# Side-chain replacements in a minibinder against a SnoaL-like domain-containing protein

The site on this SnoaL-like domain-containing protein posed a problem of mixed chemistry. Its strands and helices presented aliphatic and aromatic side chains, while the neighbouring loops were rich in aspartate and glutamate. A binder had to cover nonpolar surface without stripping water from polar groups and leaving them unpaired.

Target sequence: MVAEKNLDQLHTIVHPDAVFRSPMSISAYATAPALILALSTVIQVFENFTYHRQLASDDGLNLMLEFSANVGDKQLKGIDLIRFNDEGRIVDFEVMVRPLSGLQALGAEMGRRLAEAMPAFKVKG

Starting minibinder, 64 residues in a three-helix fold: SYENATVEDFRSMKNPLQAIQLVFVRYTYRRLRRAREQGASEEEIRKAKELAEIAERPLERLLQ

Co-folded model of the target and the binder:
Amino acid sequence: MVAEKNLDQLHTIVHPDAVFRSPMSISAYATAPALILALSTVIQVFENFTYHRQLASDDGLNLMLEFSANVGDKQLKGIDLIRFNDEGRIVDFEVMVRPLSGLQALGAEMGRRLAEAMPAFKVKG
Amino acid sequence: SYENATVEDFRSMKNPLQAIQLVFVRYTYRRLRRAREQGASEEEIRKAKELAEIAERPLERLLQ
Repeated sequence: MVAEKNLDQLHTIVHPDAVFRSPMSISAYATAPALILALSTVIQVFENFTYHRQLASDDGLNLMLEFSANVGDKQLKGIDLIRFNDEGRIVDFEVMVRPLSGLQALGAEMGRRLAEAMPAFKVKG
Repeated sequence: SYENATVEDFRSMKNPLQAIQLVFVRYTYRRLRRAREQGASEEEIRKAKELAEIAERPLERLLQ
């Protein structure tokens, strides 16, 4: 039920060829399932998740949402940089995180949970 | 209209896609409003209106 409900919501707003850009890797992950898996996993990892600033480009198709969270004892700040296409679907989702200790904690926990599934989505180059 | 959604609205959202969609809707409507106020072409206004309506369409389901 929860997974089915998420899939209904996600196919209406995420382009099937969307890419996810992890703060841990220069290479992206394709496609929409990779983005969905990353987001559904990180919400289990983050504690005290809070949004702060938000910005948009003049055309409204590029958004930045600033957030803060904890991973265990480590505090972090980050941004989601999201691009939509002209049909209003997400085509690019990039995450940046500071400081290094928070990024390392996030990367370790995400890597542990996603080790089996996520490598198959990695984009070559 | 979700044009004036606040940070508190975002904080109540547990699904990041809900928050992202709300912000997207807000900015598409702000862009439409600016285009009308600045006397943009009818084509530009039409495109801005279409995008705002497309963005808003899935939001109600996401907020449920």

All structures and outcomes here were predicted, and none was measured. Each trial altered the parent sequence, meaning the best design up to that point.

## Trial 1: K14D and A55S

The verdict on K14D with A55S was reduced predicted binding, and the parent was retained. Binder Lys14, in a loop, had only grazed target Ile43, and Asp14 made no lasting contact. Position 55 in the binder's third helix made none before or after, so the contacts did not explain the loss.

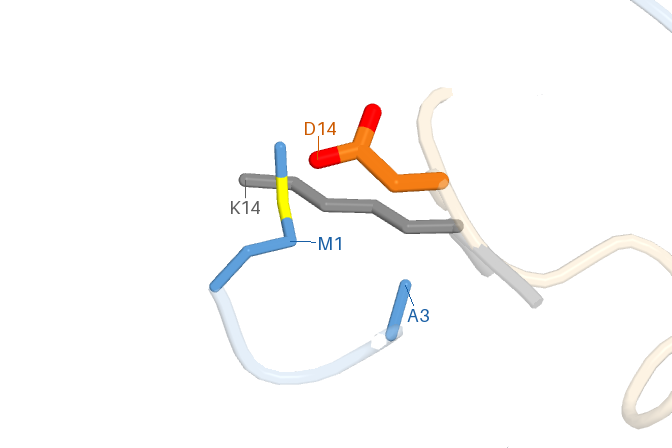
K14D near target Met1 and Ala3, with the old side chain gray, the new one orange and target residues blue. In every panel, a dashed line is a polar contact in that particular model; the text counts only contacts that most of the models share.

## Trial 2: I20L and Q21F

When I20L and Q21F were introduced into the parent sequence, predicted binding was weakened, and both were dropped. In the binder's second helix, Ile20 had rested against target Ile82 and Phe93, while Gln21 brushed target Ile13 and Phe84. The variant could not be placed reliably, leaving each replacement's role unclear.

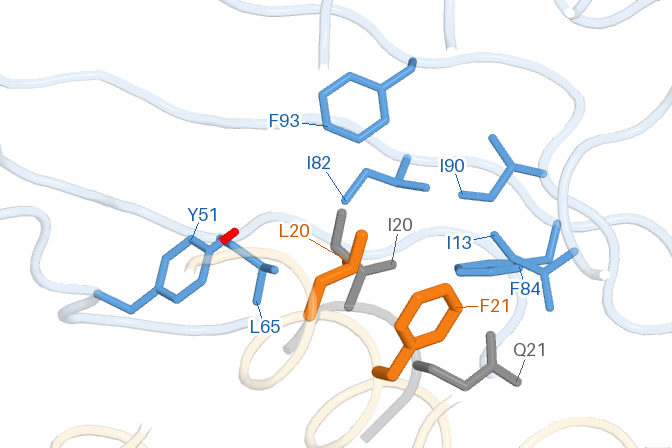
I20L and Q21F with target Ile13, Ile82, Phe84 and Phe93.

## Trial 3: L17F and P58K

Set against the parent sequence, the L17F/P58K variant was superior in predicted binding and became the new parent. Binder Leu17 had touched target Ile13 and Leu39; the larger Phe17 also reached Leu10, Val14 and Ile36. Binder Lys58 kept proline's contact with target Ile13 and hydrogen-bonded to the backbone of Thr12 and Glu87, although it approached the like-charged Arg89. Binder Leu51 loosened from target Leu61. Either added nonpolar burial or the new hydrogen bonds could have supplied the gain.

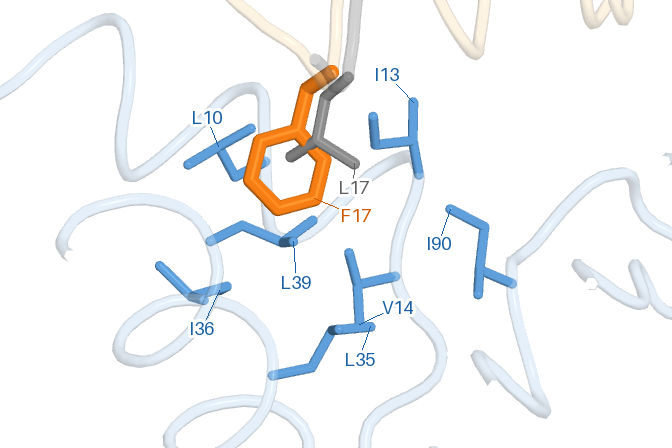
L17F among target Leu10, Ile13, Val14, Ile36 and Leu39.

## Trial 4: F10V and F24V

For F10V with F24V, the verdict was greatly reduced predicted binding, so the parent stood. Binder Phe10 had lain against target Tyr51 and Leu65, and binder Phe24 against target Leu61, Leu63, Phe84 and Gly88. No dependable bound arrangement emerged. Shrinking both rings probably removed too much packing, though neither could be blamed alone.

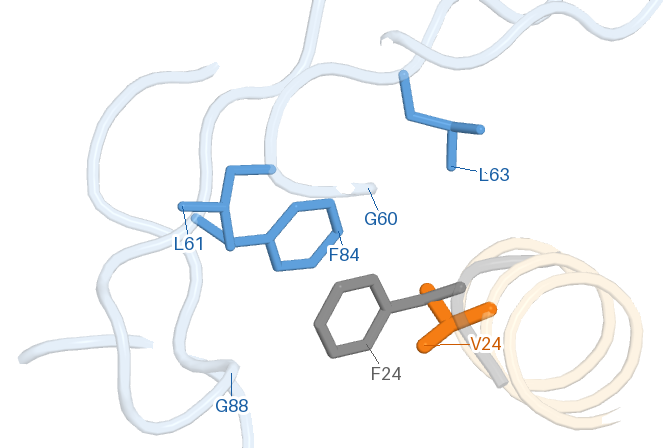
F24V beside target Leu61, Leu63, Phe84 and Gly88.

## Trial 5: L51K and K58Y

When L51K and K58Y entered the parent sequence, predicted binding was severely weakened, and the pair was discarded. Binder Leu51 had skimmed target Leu61 and the Asp86–Gly88 loop, while binder Lys58 bonded to the target backbone. Tyrosine may have been unable to reproduce those bonds, but the variant's placement was too uncertain to tell.

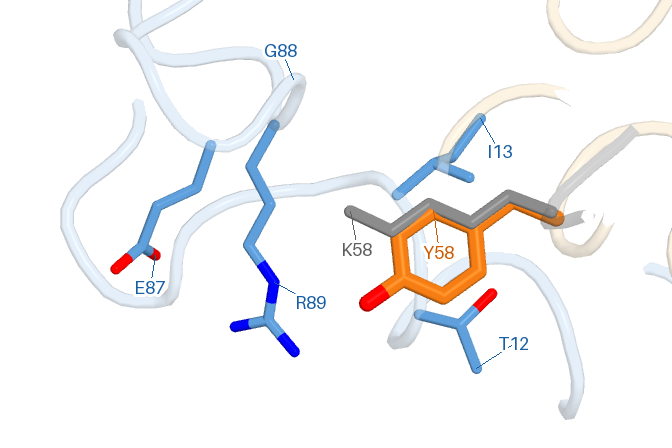
K58Y near target Thr12, Ile13, Glu87 and Arg89.

## Trial 6: F24E and R31N

Compared with the parent sequence, the F24E/R31N variant was far inferior in predicted binding and was set aside. Binder Phe24 had occupied the nonpolar patch around target Leu63 and Phe84, and binder Arg31 had met target Asp59. The new complex was poorly defined. Burying a carboxylate would plausibly be costly, as might removing a positive charge beside an acidic loop.

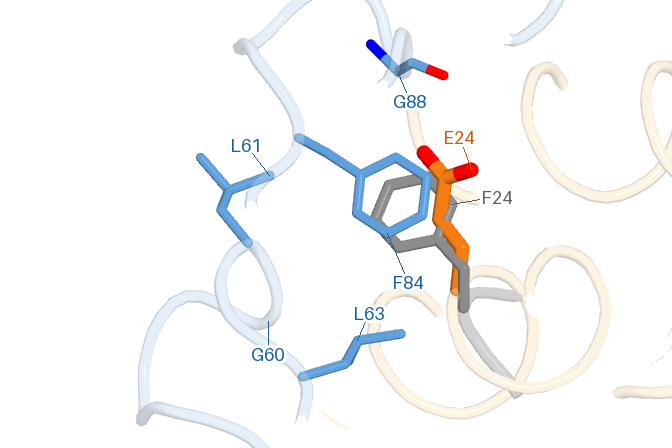
F24E, with the variant laid onto the parent's pose, near target Leu61, Leu63 and Phe84.

## Trial 7: R11N

The verdict on R11N was greatly improved predicted binding, and it was carried forward. In the binder's first helix, Arg11 had scarcely reached target Thr50 and Tyr51. Asn11 settled against both and hydrogen-bonded to the Tyr51 backbone, suggesting that a short amide suited this strand better than a long, charged chain. Binder Val7 and Phe10 gained contacts with target His52 and Gln54, respectively, although binder Phe17 left target Val14.

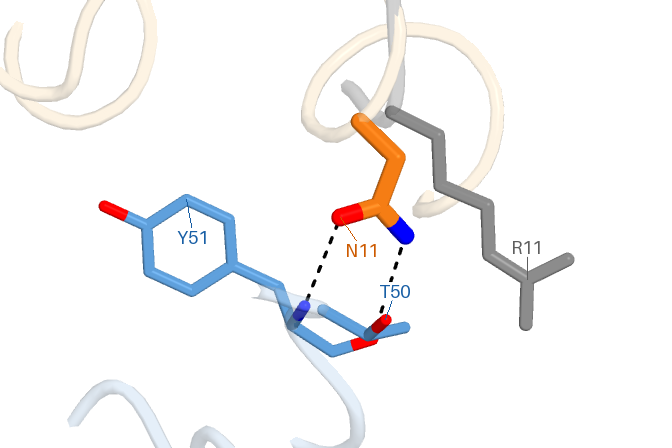
R11N beside target Thr50 and Tyr51.

## Trial 8: F24Y

When F24Y was introduced, predicted binding was weakened, and the parent kept phenylalanine. Binder Tyr24 still touched target Phe84 and Gly88 but lost Leu61 and Leu63. Nearby, binder Tyr27 lost its hydrogen bond to the backbone of target Gln54. The added hydroxyl apparently fitted this nonpolar patch poorly.

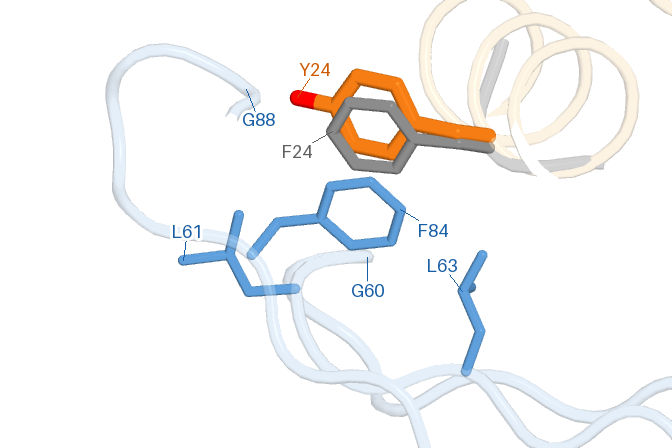
F24Y among target Leu61, Leu63, Phe84 and Gly88.

## Trial 9: I20L

Set against the parent sequence, the I20L variant was inferior in predicted binding and was not kept. Binder Leu20 retained target Ile82 but lost Phe93, and binder Phe17 parted from target Ile13, while binder Pro16 gained a backbone hydrogen bond to target Tyr51. Because leucine and isoleucine are isomers, branching probably mattered more than size.

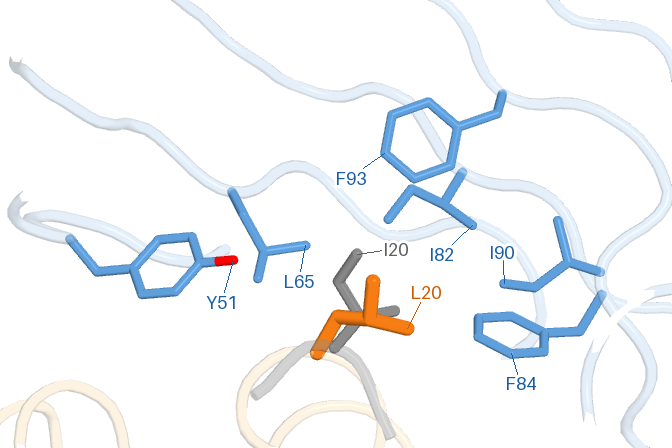
I20L near target Ile82 and Phe93.

## Trial 10: Q21W and R26L

The verdict on Q21W with R26L was reduced predicted binding, leaving the parent in place. Both original binder residues had made only glancing contacts, whereas Trp21 pressed against target Gln9 and Ile13, and Leu26 against target Leu63. However, the binder shifted, separating its Asn11 from target Thr50 and its Ile20 from target Ile82. The new packing seemingly came at the expense of the old.

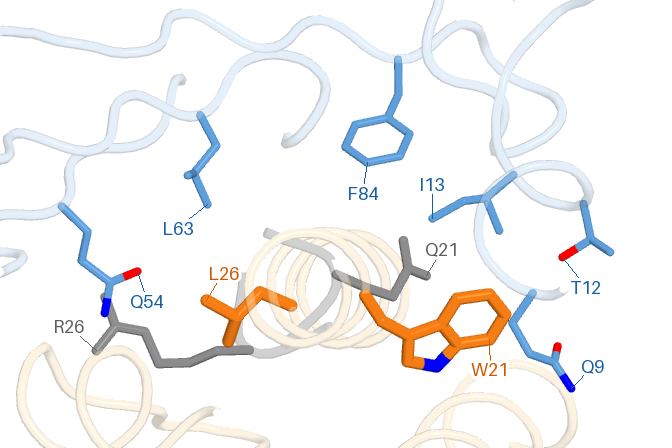
Q21W and R26L with target Gln9, Ile13, Gln54 and Leu63.

## Trial 11: F10V and F17Q

When F10V and F17Q were introduced, predicted binding improved, and both joined the parent sequence. Binder Val10 touched target Tyr51, whereas Phe10 had touched Gln54. Binder Gln17 kept target Leu10 and exchanged Ile13 and Leu39 for Leu7. Binder Lys58 lost its bond to target Thr12. Smaller side chains may have eased the fit, but the contacts offered no clear explanation, and neither replacement was tested alone.

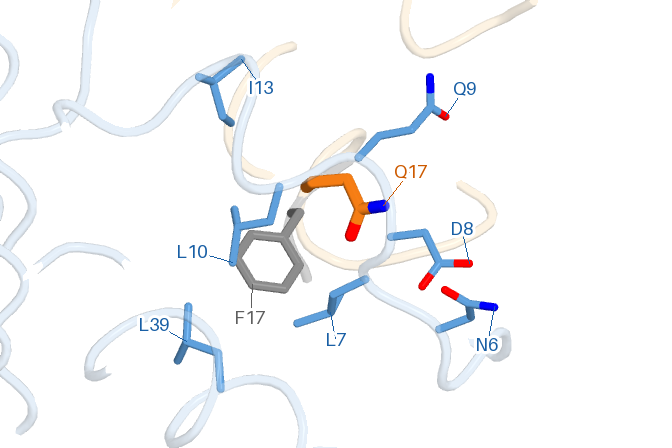
F17Q near target Leu7, Leu10, Ile13 and Leu39.

## Trial 12: V10I and N11V

Against the parent sequence, the V10I/N11V variant was far inferior in predicted binding and was rejected. Binder Asn11 had hydrogen-bonded to the backbone of target Tyr51 and, through its own backbone, to those of Met1 and Val2. Val11 held no persistent contact, and binder Ile10 left target Tyr51, merely brushing Gln54. Losing the amide probably contributed, though the bulkier neighbour may have too.

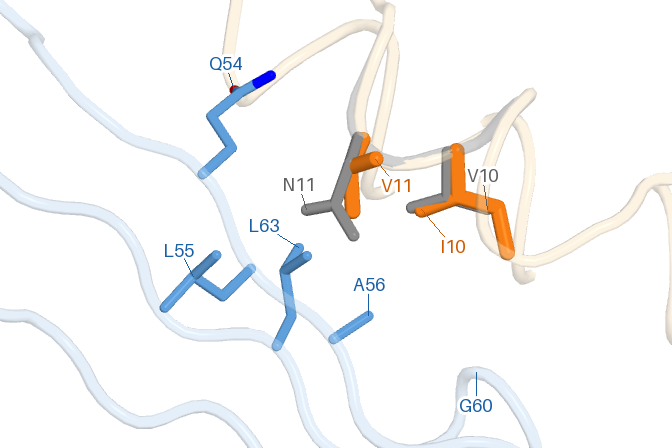
N11V and V10I, with the old binder laid onto the new pose, near target Gln54, Leu55 and Ala56.

## Trial 13: I54Q and L62M

The verdict on I54Q with L62M was essentially unchanged predicted binding, so the parent remained. Binder position 54 stayed at the fringe, near target Glu87. Binder Met62 preserved leucine's packing against target Gln9 and Ile13 and added a backbone hydrogen bond to Gln9. Methionine appeared to be an adequate nonpolar substitute.

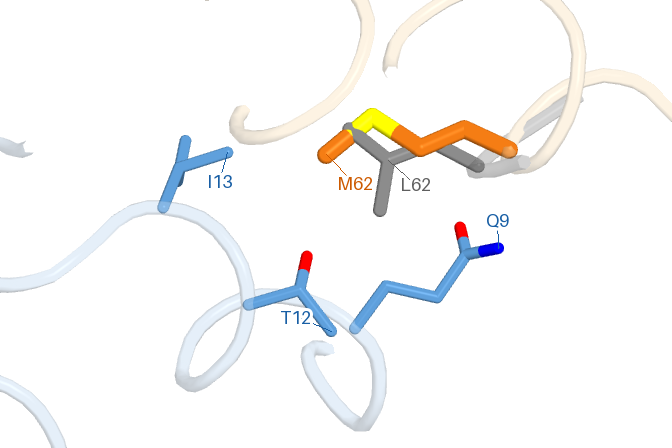
L62M beside target Gln9, Thr12 and Ile13.

## Trial 14: K14D and K58R

When K14D and K58R were introduced, predicted binding was left about the same, and neither was adopted. Binder Asp14 lost the packing and backbone hydrogen bond that Lys14 had made with target Glu4. Binder Arg58 kept target Ile13 and added bonds to the backbone of Glu87 and Gly88, still close to the positive Arg89. Gains and losses may have cancelled.

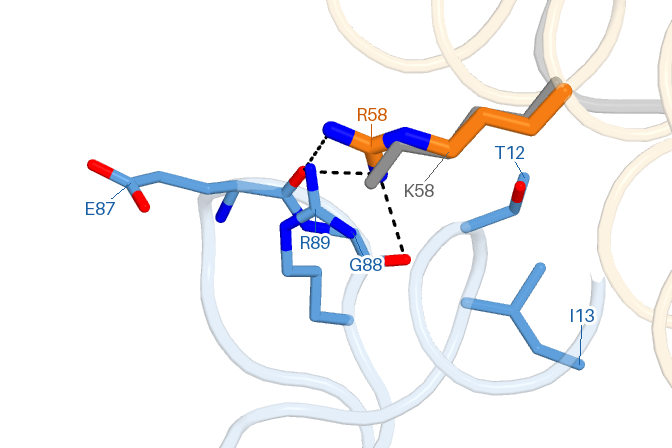
K58R with target Thr12, Ile13, Glu87, Gly88 and Arg89.

## Trial 15: R31P

Compared with the parent sequence, the R31P variant was inferior in predicted binding and was dropped. Binder Pro31 still touched target Asp59 but lacked arginine's hydrogen bond to its backbone. Binder Arg34 traded its bond to the backbone of target Asp58 for a salt bridge. Proline, having no backbone amide hydrogen, may also have distorted the second helix.

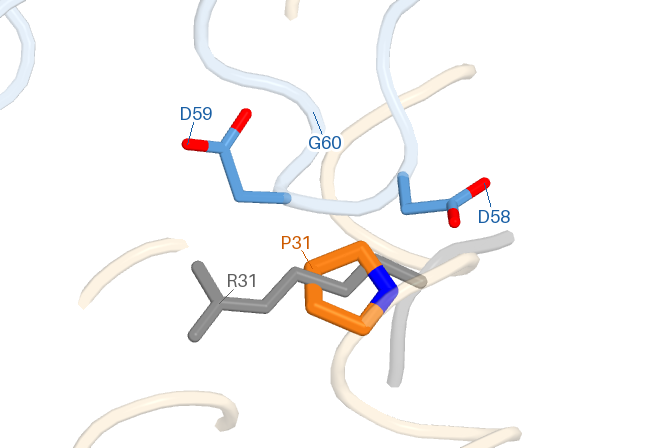
R31P beside target Asp58, Asp59 and Gly60.

## Trial 16: Q17H and F24V

For Q17H with F24V, the verdict was sharply reduced predicted binding, and the parent stood. Binder Gln17 had contacted target Leu7 and Leu10, and binder Phe24 the patch around target Phe84. As in trial 4, a variant bearing Val24 could not be positioned with confidence, which pointed to the missing ring without clearing histidine.

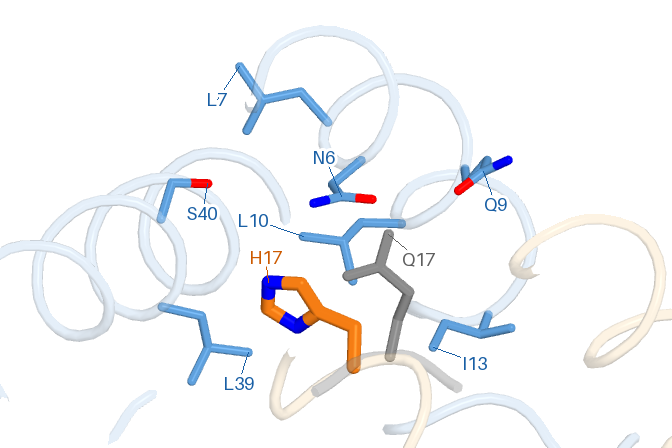
Q17H near target Leu7, Leu10 and Ile13.

## Trial 17: F24V and L62N

When F24V and L62N entered the parent sequence, predicted binding was greatly weakened, and both were discarded. Binder Val24 reached target Leu63 and Phe84 but no longer Leu61 or Gly88. Binder Asn62 gained a hydrogen bond to target Thr12 but lost Ile13. Reduced nonpolar coverage in both places was a likely cause.

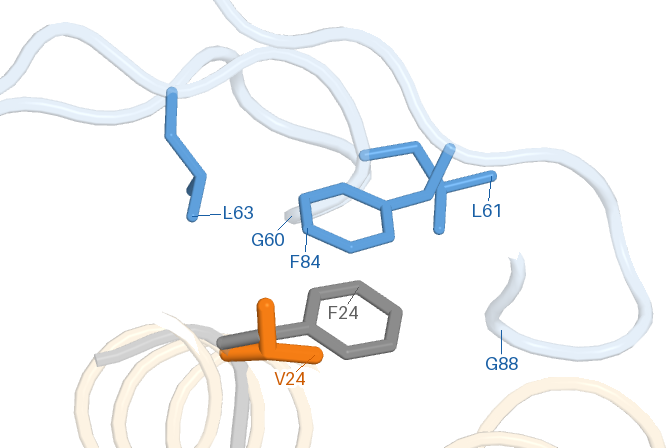
F24V with target Leu61, Leu63, Phe84 and Gly88.

## Trial 18: V23H and L62H

Set against the parent sequence, the V23H/L62H variant was far inferior in predicted binding and was not kept. Binder Val23 had fitted against target Gln54 and Leu65; His23 instead met target Leu63 and Phe84 and bonded to the Gly60 backbone. Binder His62 lost target Ile13. The binder moved, breaking the bond from its Asn11 to target Tyr51, perhaps because the polar rings could not be accommodated in place.

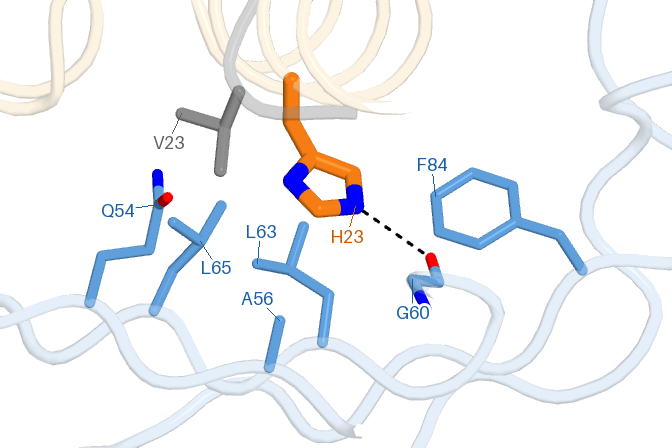
V23H among target Gln54, Gly60, Leu63, Leu65 and Phe84.

## The resulting design and the target's preferences

The best design was the parent established in trial 11. It differed from the start by F10V, R11N, L17Q and P58K and was predicted to bind far better.

Final sequence: SYENATVEDVNSMKNPQQAIQLVFVRYTYRRLRRAREQGASEEEIRKAKELAEIAERKLERLLQ

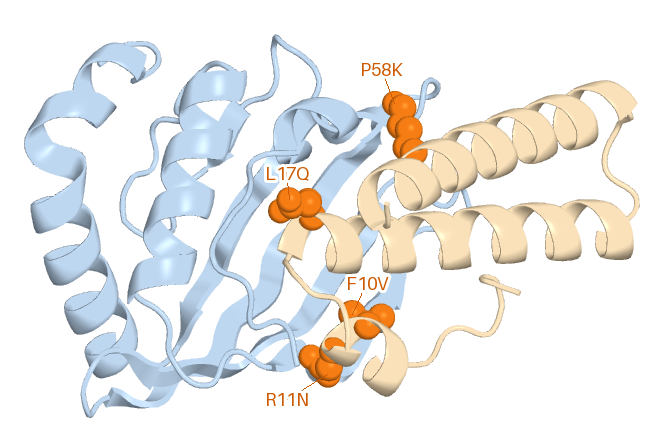
The final complex, with the target pale blue, the binder pale orange and side chains differing from the start as orange spheres.

The predictions favored a closely fitted nonpolar centre on the binder's second helix: Phe24 against target Leu61, Leu63 and Phe84, β-branched Ile20 against target Ile82 and Phe93, and compact Val23 against target Leu65. Around it, they favored hydrogen bonds to the target backbone, from binder Asn11 to Tyr51, binder Tyr27 to Gln54 and binder Arg31 to Asp59. The short amide at position 11 gave the only gain traced to a single replacement.

Elsewhere on the binder, the evidence came from paired changes. Valine at 10 with glutamine at 17 was preferred to phenylalanine at both, position 58 accepted lysine or arginine, and position 62 accepted leucine or methionine against target Ile13. The predictions disfavored variants with a smaller or more polar residue at 24, leucine at 20, proline at 31, valine at 11, polar residues at 23 and 62, or added bulk that displaced the existing contacts.